Q: The target is dihydrofolate reductase from Actinomycetes.

Target sequence: MSNTTSSAGRRAASTSPERLGMIWAEAADRIIGKNGAMPWSLPEDLAHFKRTTLGHPVIMGRKTWESFPQKFRPLPERTNIVITRDVASHAELSAAGALPVVSPEEALKVARASSGAEEIWVIGGGEIYAAFAKQANLVVMTVINATPEGDTRSPELSPGWNKSMSEPDTGWLTSANGTKYRIEAWERTA

Starting minibinder sequence: SMSFDAFDGEMLIDYAYQSRREEFVESLIAYLEREEREASPRERPIIRATLRILRDLLEELRRERR

The predicted pose of the binder on its target:
Amino acid sequence: MSNTTSSAGRRAASTSPERLGMIWAEAADRIIGKNGAMPWSLPEDLAHFKRTTLGHPVIMGRKTWESFPQKFRPLPERTNIVITRDVASHAELSAAGALPVVSPEEALKVARASSGAEEIWVIGGGEIYAAFAKQANLVVMTVINATPEGDTRSPELSPGWNKSMSEPDTGWLTSANGTKYRIEAWERTA
Amino acid sequence: SMSFDAFDGEMLIDYAYQSRREEFVESLIAYLEREEREASPRERPIIRATLRILRDLLEELRRERR
Repeated sequence: MSNTTSSAGRRAASTSPERLGMIWAEAADRIIGKNGAMPWSLPEDLAHFKRTTLGHPVIMGRKTWESFPQKFRPLPERTNIVITRDVASHAELSAAGALPVVSPEEALKVARASSGAEEIWVIGGGEIYAAFAKQANLVVMTVINATPEGDTRSPELSPGWNKSMSEPDTGWLTSANGTKYRIEAWERTA
Repeated sequence: SMSFDAFDGEMLIDYAYQSRREEFVESLIAYLEREEREASPRERPIIRATLRILRDLLEELRRERR
């Protein structure tokens, strides 16, 4: 491989443009949480989340990082990027296996340099979803047919977003516990 | 190339212990029983081990309710 810098030696683009995705689960009224926790039980969504994000960098806020039990952080086989302006906490986060950054812009730079960067996944929380809403081109959401109380909502998708996939095509899947849910993908050309 | 592994099992067990709710533990058991029926030979022993621990917890919770 040549020592030519990427700016001096143009490499042919060998891959499609990166996908900057956001992934969440929501119930009625776009509820995604209450007091930092999800107000429903859907074990199938844990498998879906792993299947979607495994092998790709994940971007999250500090609260989402802390919502994982300590012994299960970092999420395995994913570069765990944690955005926080509390620079004093960065040493602790690094020791725990995260890549701490101070801004969404730095998070994307780190994610692009990580393994599996052809897809980059924003996994929450609400402020972090809002920070990437203008740049994201993919949303994968689990829609739970329930009306829980909650204090945190998913971002509203602007008119430029189009549903590209729904599983099932119509109606609902049924969890082993009886909960009705569906998975939707939404896309836009930025 | 997705499969249920030991990390997944440990995480579900931790959620069950944190909740200490019978209906939540019953939900996890129902889910894993469905997964066991379709599991690969690699996954099946891990699912079974997870189920054993969750069933023991459920029995403990039911005794405490008495």

A: The structures and binding effects that follow, however plausible, are computed rather than measured.

Q: What do the binder mutations E10F/D14E do to the predicted strength of the complex?

A: They weaken it greatly. In the binder's first helix, E10 rests against target F72, and D14 against target P69, K71 and F72. The mutant swaps one acid for a bulky ring and lengthens the other, which may crowd this loop, but it cannot be placed reliably enough to tell.

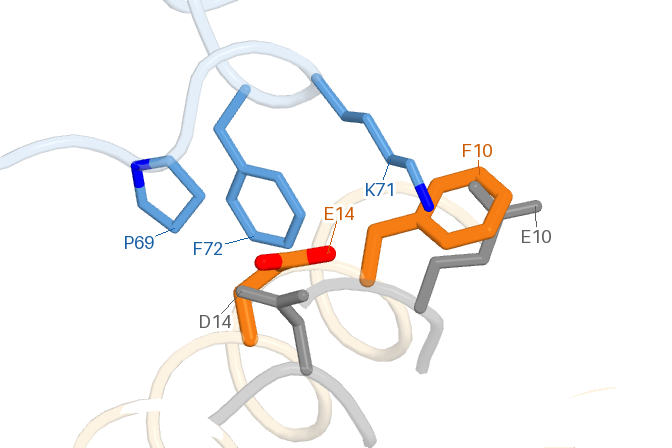
E10F/D14E beside target P69, K71 and F72, with old side chains gray, new ones orange and target residues blue. These views use one predicted model apiece and draw its polar contacts as dashes; the text goes by what most predictions agree on, which may be fewer bonds.

Q: Does D8E/L12V improve predicted recognition of the target?

A: No, it worsens sharply. Binder D8 forms a salt bridge with target K50, while L12 only grazes target L46. Glutamate keeps the charge at a longer reach, and β-branched valine suits a helix less well than leucine. With no trustworthy model of the complex, either could be responsible.

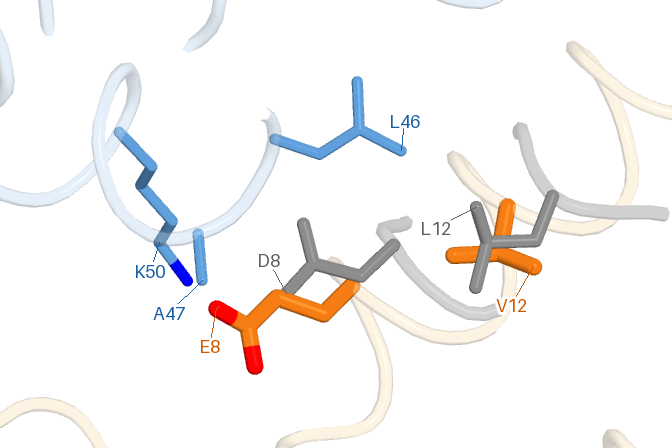
D8E/L12V with target L46, A47 and K50.

Q: Does M11F compromise predicted binding relative to the parent sequence?

A: No, it roughly matches it. Binder M11 lies against target F72, and phenylalanine keeps that contact while also reaching target P69. Aromatic rings pair well with both residues, but the wider contact brings no clear gain here, so M11 stays.

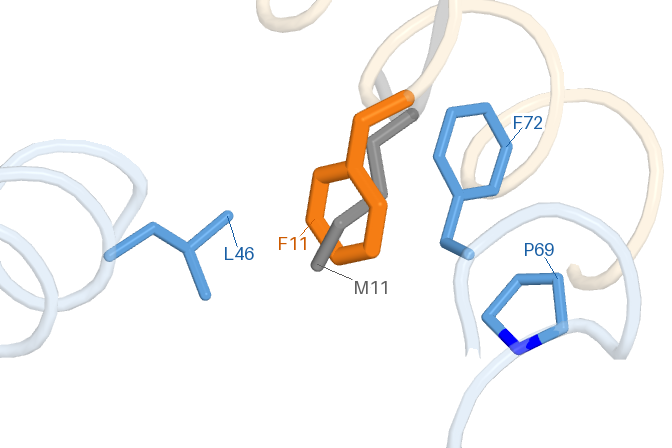
M11F with target L46, P69 and F72.

Q: What is the predicted binding consequence of S27D?

A: Negligible. In the binder's second helix, S27 hydrogen-bonds to target S41 and N177. Aspartate loses the bond to S41 but stays bonded to and nestled against N177, so another small polar residue seems acceptable. The parent sequence is unchanged.

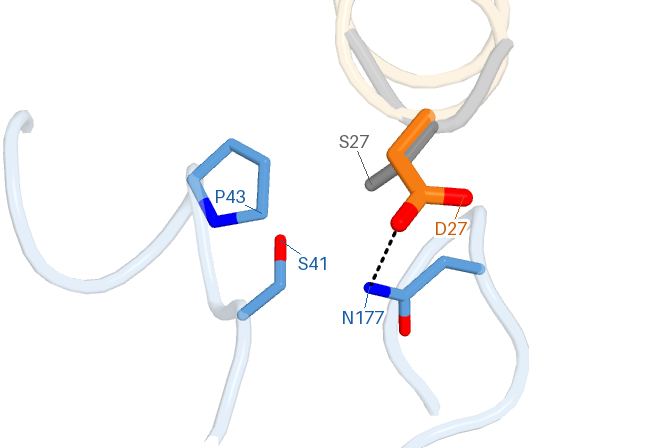
S27D with target S41, P43 and N177.

Q: How does F24L/L28N affect the modelled strength of the complex?

A: It weakens it. In the second helix, binder F24 covers target S41 and L28 sits against target P43. Shrinking the first and making the second polar probably removes useful nonpolar surface, though the mutant's position on the target is too uncertain to confirm that.

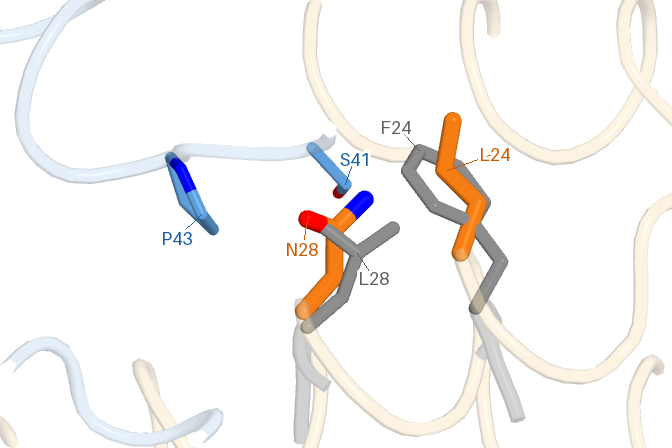
F24L/L28N with target S41 and P43.

Q: Is Y31M expected to improve recognition?

A: No, recognition becomes much worse, and no dependable binding arrangement emerges. Binder Y31 lies across P43 and E44 in a target helix. Since this is the only mutation, the tyrosine evidently matters, perhaps because flexible methionine cannot replace a flat ring against proline.

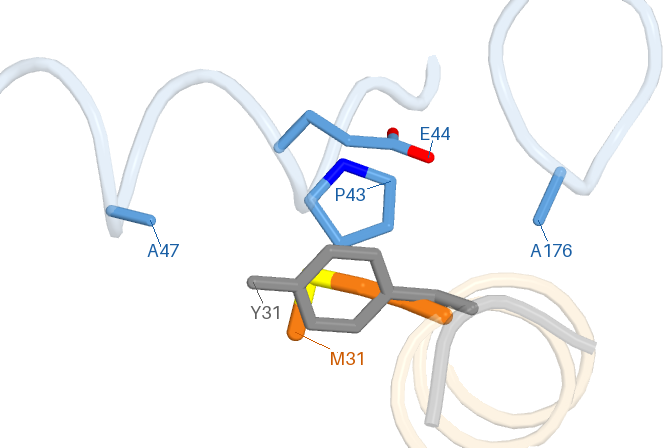
Y31M with target P43, E44, A47 and A176.

Q: Does M11I compromise binding in the predictions?

A: Yes, it does. Isoleucine touches target F72 just as methionine does, so the contacts don't explain the decline. Its β-branched shape may fit this helical position less well than methionine or phenylalanine.

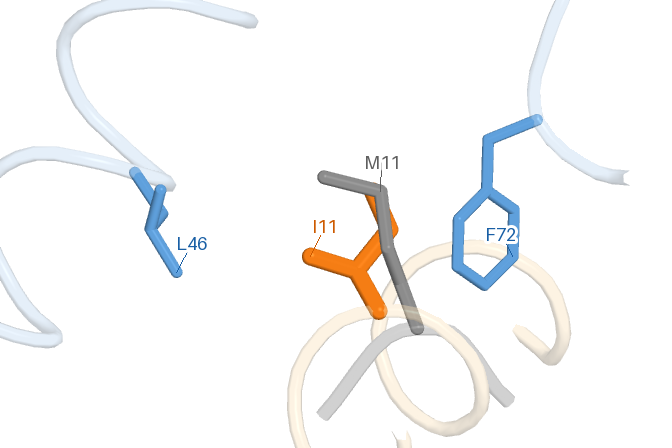
M11I with target L46 and F72.

Q: How would you sum up the computed effect of F7Y/S27D on binding?

A: Neutral. Tyrosine keeps binder F7's contacts with target F72 and P76 and adds a hydrogen bond to the F72 backbone. D27 this time bonds to both target S41 and N177, while binder F24 loses touch with S41. The added bond yields no net benefit, and neither mutation is kept.

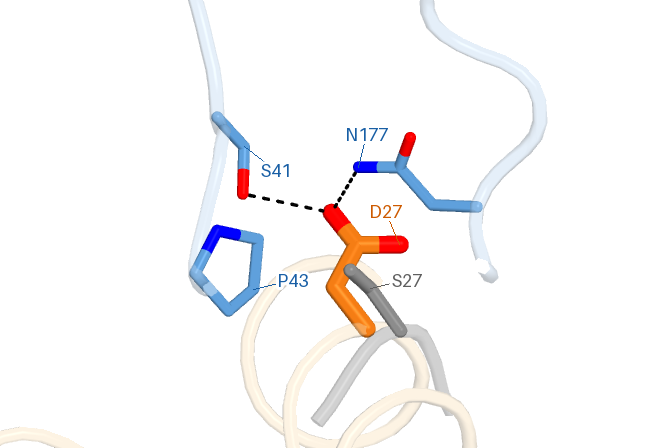
S27D, from the F7Y/S27D mutant, with target S41, P43 and N177.

Q: What does A30L do to the predicted strength of the complex?

A: It strengthens it. Binder A30, in the second helix, touches only target A176, whereas leucine extends to N177 as well. The longer nonpolar side chain probably fills space against this target loop. A30L joins the parent sequence.

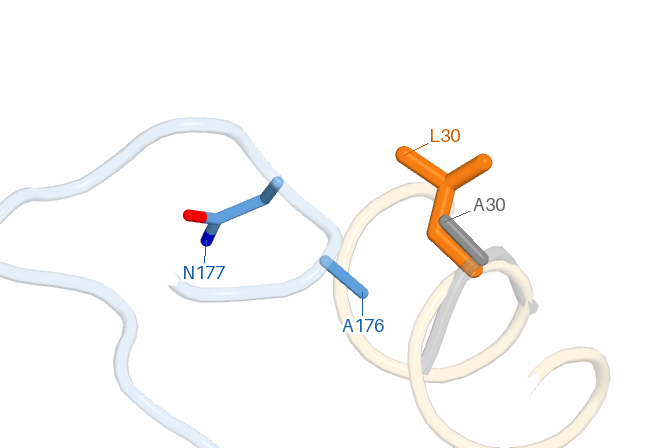
A30L with target A176 and N177.

Q: Does L30I give better predicted recognition?

A: No, it gives worse. Isoleucine keeps the contact with target A176 but, like alanine, misses N177. It is the same size as leucine yet branches closer to the backbone, which suggests that reach and shape matter here.

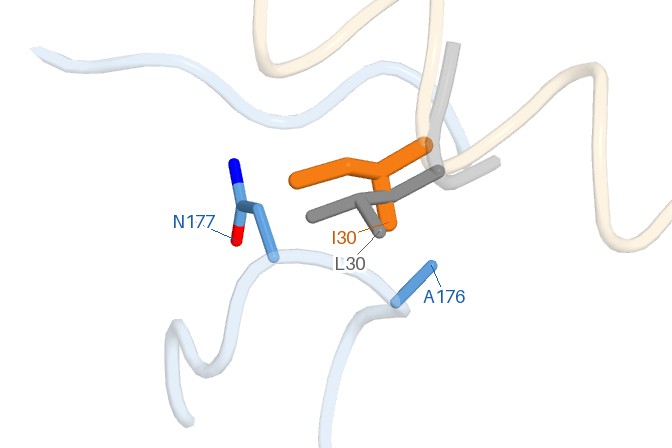
L30I with target A176 and N177.

Q: With L30 in place, does M11F compromise predicted binding?

A: No, it's an improvement. As before, the ring spans target P69 and F72, where methionine meets only F72. That broader nonpolar contact plausibly helps, although the contacts don't show why it pays off only in this background. M11F is carried forward.

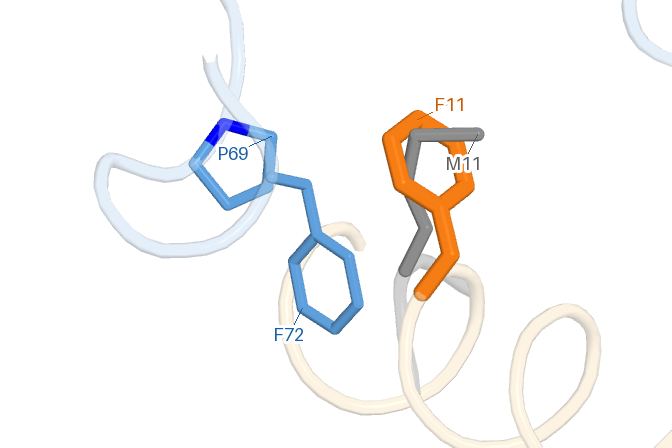
M11F with target P69 and F72.

Q: Briefly, what is the expected binding consequence of L12Y/S27D?

A: A steep decline. Y12 presses on target L46, which leucine hardly reaches, and D27 adds a hydrogen bond to target S41. Meanwhile binder R21 loses its hydrogen bond to S41, binder F24 leaves S41, and binder D14 leaves target K71. Because S27D is tolerated in the earlier parent sequence, suspicion falls on the bulky tyrosine, but it is not tested alone.

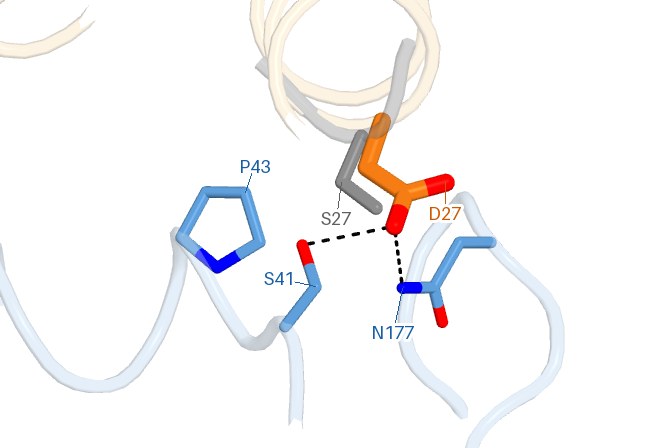
S27D, from the L12Y/S27D mutant, with target S41, P43 and N177.

Q: What does D14A do to the modelled strength of the complex?

A: Nothing notable. In the current parent sequence, binder D14 forms a salt bridge with target K71. Alanine gives up K71 while still touching target P69 and F72. The charge pair therefore looks dispensable, as those near solvent often are, but with no gain D14 remains.

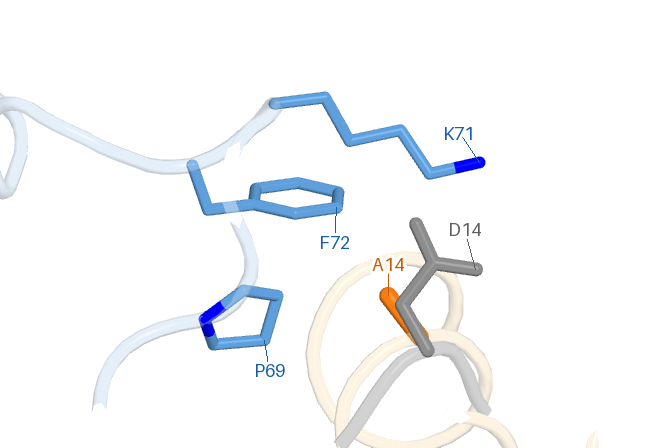
D14A with target P69, K71 and F72.

Q: Does L28M/L30A improve recognition in the predictions?

A: No, it falls a long way. M28 scarcely meets target P43, where leucine sits firmly, and A30 gives up target N177. Binder R21 also loses its bond to target S41, and a salt bridge gained between binder D5 and target K50 does not compensate. Undoing A30L probably accounts for part of the loss, and looser packing at position 28 may add to it.

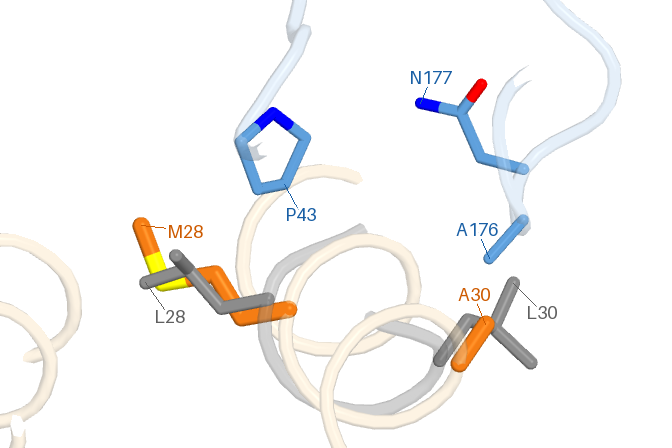
L28M/L30A with target P43, A176 and N177.

Q: Does F7K/Y15L compromise predicted binding relative to the parent sequence?

A: No, it's a large improvement. In the first helix, binder F7 lies against target F72 and P76, whereas K7 only brushes F72. L15 keeps Y15's contact with target P69 but drops target L46, and binder D14 loses target K71 and F72. These losses don't explain the gain. Removing the bulky rings may let the helix settle better, but neither mutation can be credited separately. Both enter the parent sequence.

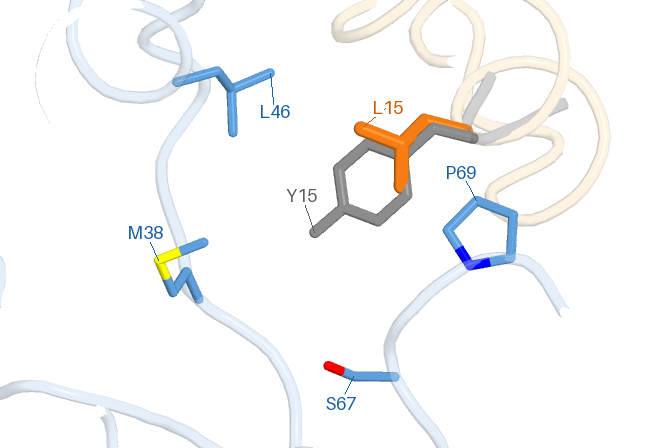
Y15L, from the F7K/Y15L mutant, with target M38, L46, S67 and P69.

Q: What is the computed binding consequence of S27H?

A: Decline. Binder S27 now touches target P43 and hydrogen-bonds to target N177. Histidine keeps that bond and adds one to target S41, but it loses P43, and binder F24 comes away from S41. The ring may be too large for a spot that accepts serine or aspartate.

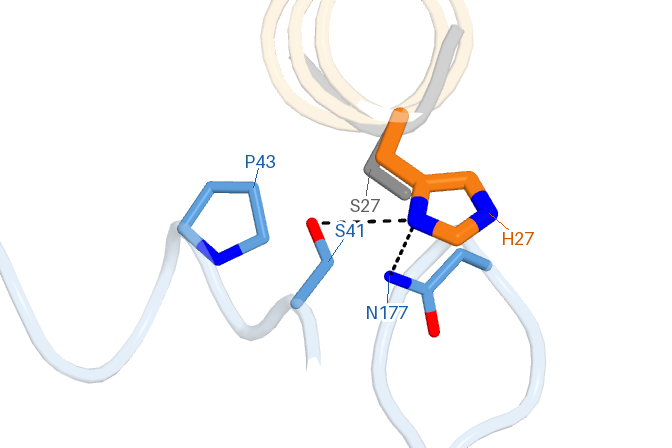
S27H with target S41, P43 and N177.

Q: How does D14Y change the predicted strength of the complex?

A: It weakens it severely. Binder D14 touches only target P69 in this parent sequence. Tyrosine adds target F72, but binder Q18 loses its hydrogen bond to the backbone of target S67. Given that alanine is tolerated earlier, the likely problem is bulk shifting the first helix.

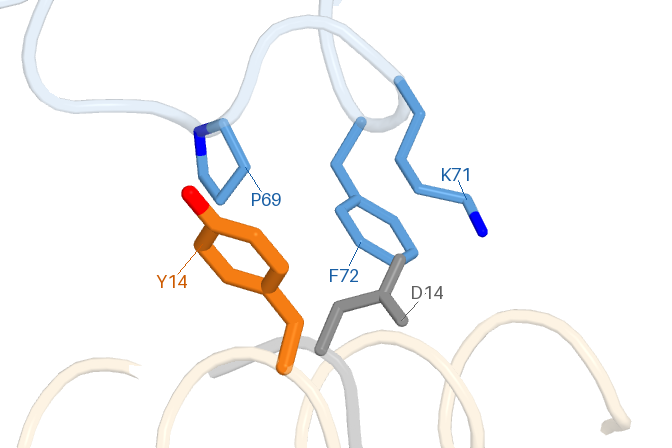
D14Y with target P69, K71 and F72.

Q: Is recognition predicted to improve with F11L/E23H?

A: No, it is far worse. L11 still meets target P69 and F72, H23 is as marginal to target S41 as E23 is, and binder D14 regains target F72. The contacts offer little explanation. Losing the aromatic ring is a plausible cause, but removing the negative charge from the second helix could also matter.

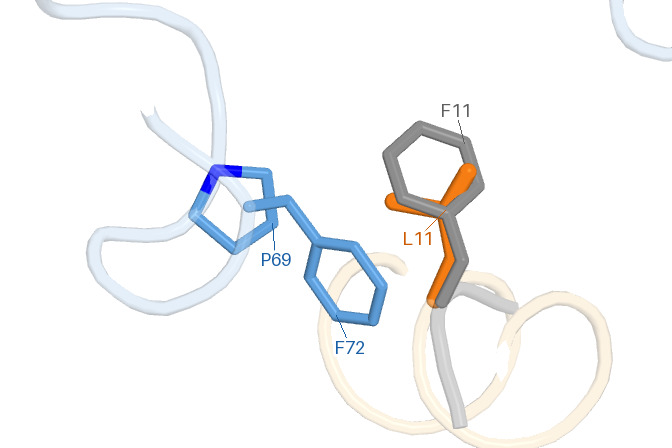
F11L, from the F11L/E23H mutant, with target P69 and F72.

Q: Which design comes out best overall?

A: The one carrying F7K/M11F/Y15L/A30L. It is predicted to bind far better than the starting minibinder, with a confidently modelled interface.

Final sequence: SMSFDAKDGEFLIDLAYQSRREEFVESLILYLEREEREASPRERPIIRATLRILRDLLEELRRERR

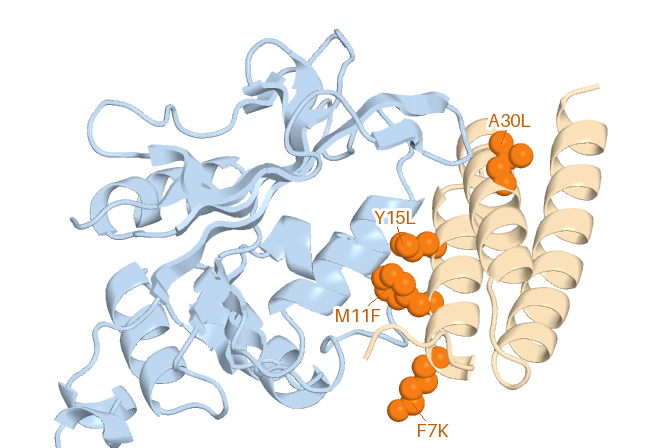
The final complex, with the target pale blue, the binder pale orange and side chains that differ from the start as orange spheres.

Q: What does this target want from a binder?

A: The predictions favor well-fitted nonpolar side chains on both helices. In the first, they favor phenylalanine at binder position 11, spanning target P69 and F72, and a small residue at 14. They also prefer K7 and L15, as a pair, to the original aromatics.

In the second helix, they favor tyrosine at 31 over target P43 and E44, leucine at 30 against target A176 and N177, and a small polar residue at 27 bonding to N177. Binder F24 on target S41 and L28 on target P43 look worth keeping, although each is changed only alongside another mutation.

Polar contacts surround this packing in the final model: binder D8 with target K50, binder R21 with target S41, and binder Q18 and R34 with the backbone of target S67 and T174, respectively. None of these binder residues is tested alone.

The predictions disfavor isoleucine at 11 or 30, methionine at 31, and rings at 14, 27 and possibly 12. An extra contact is no guarantee of better predicted binding, especially when the new side chain costs its neighbors theirs.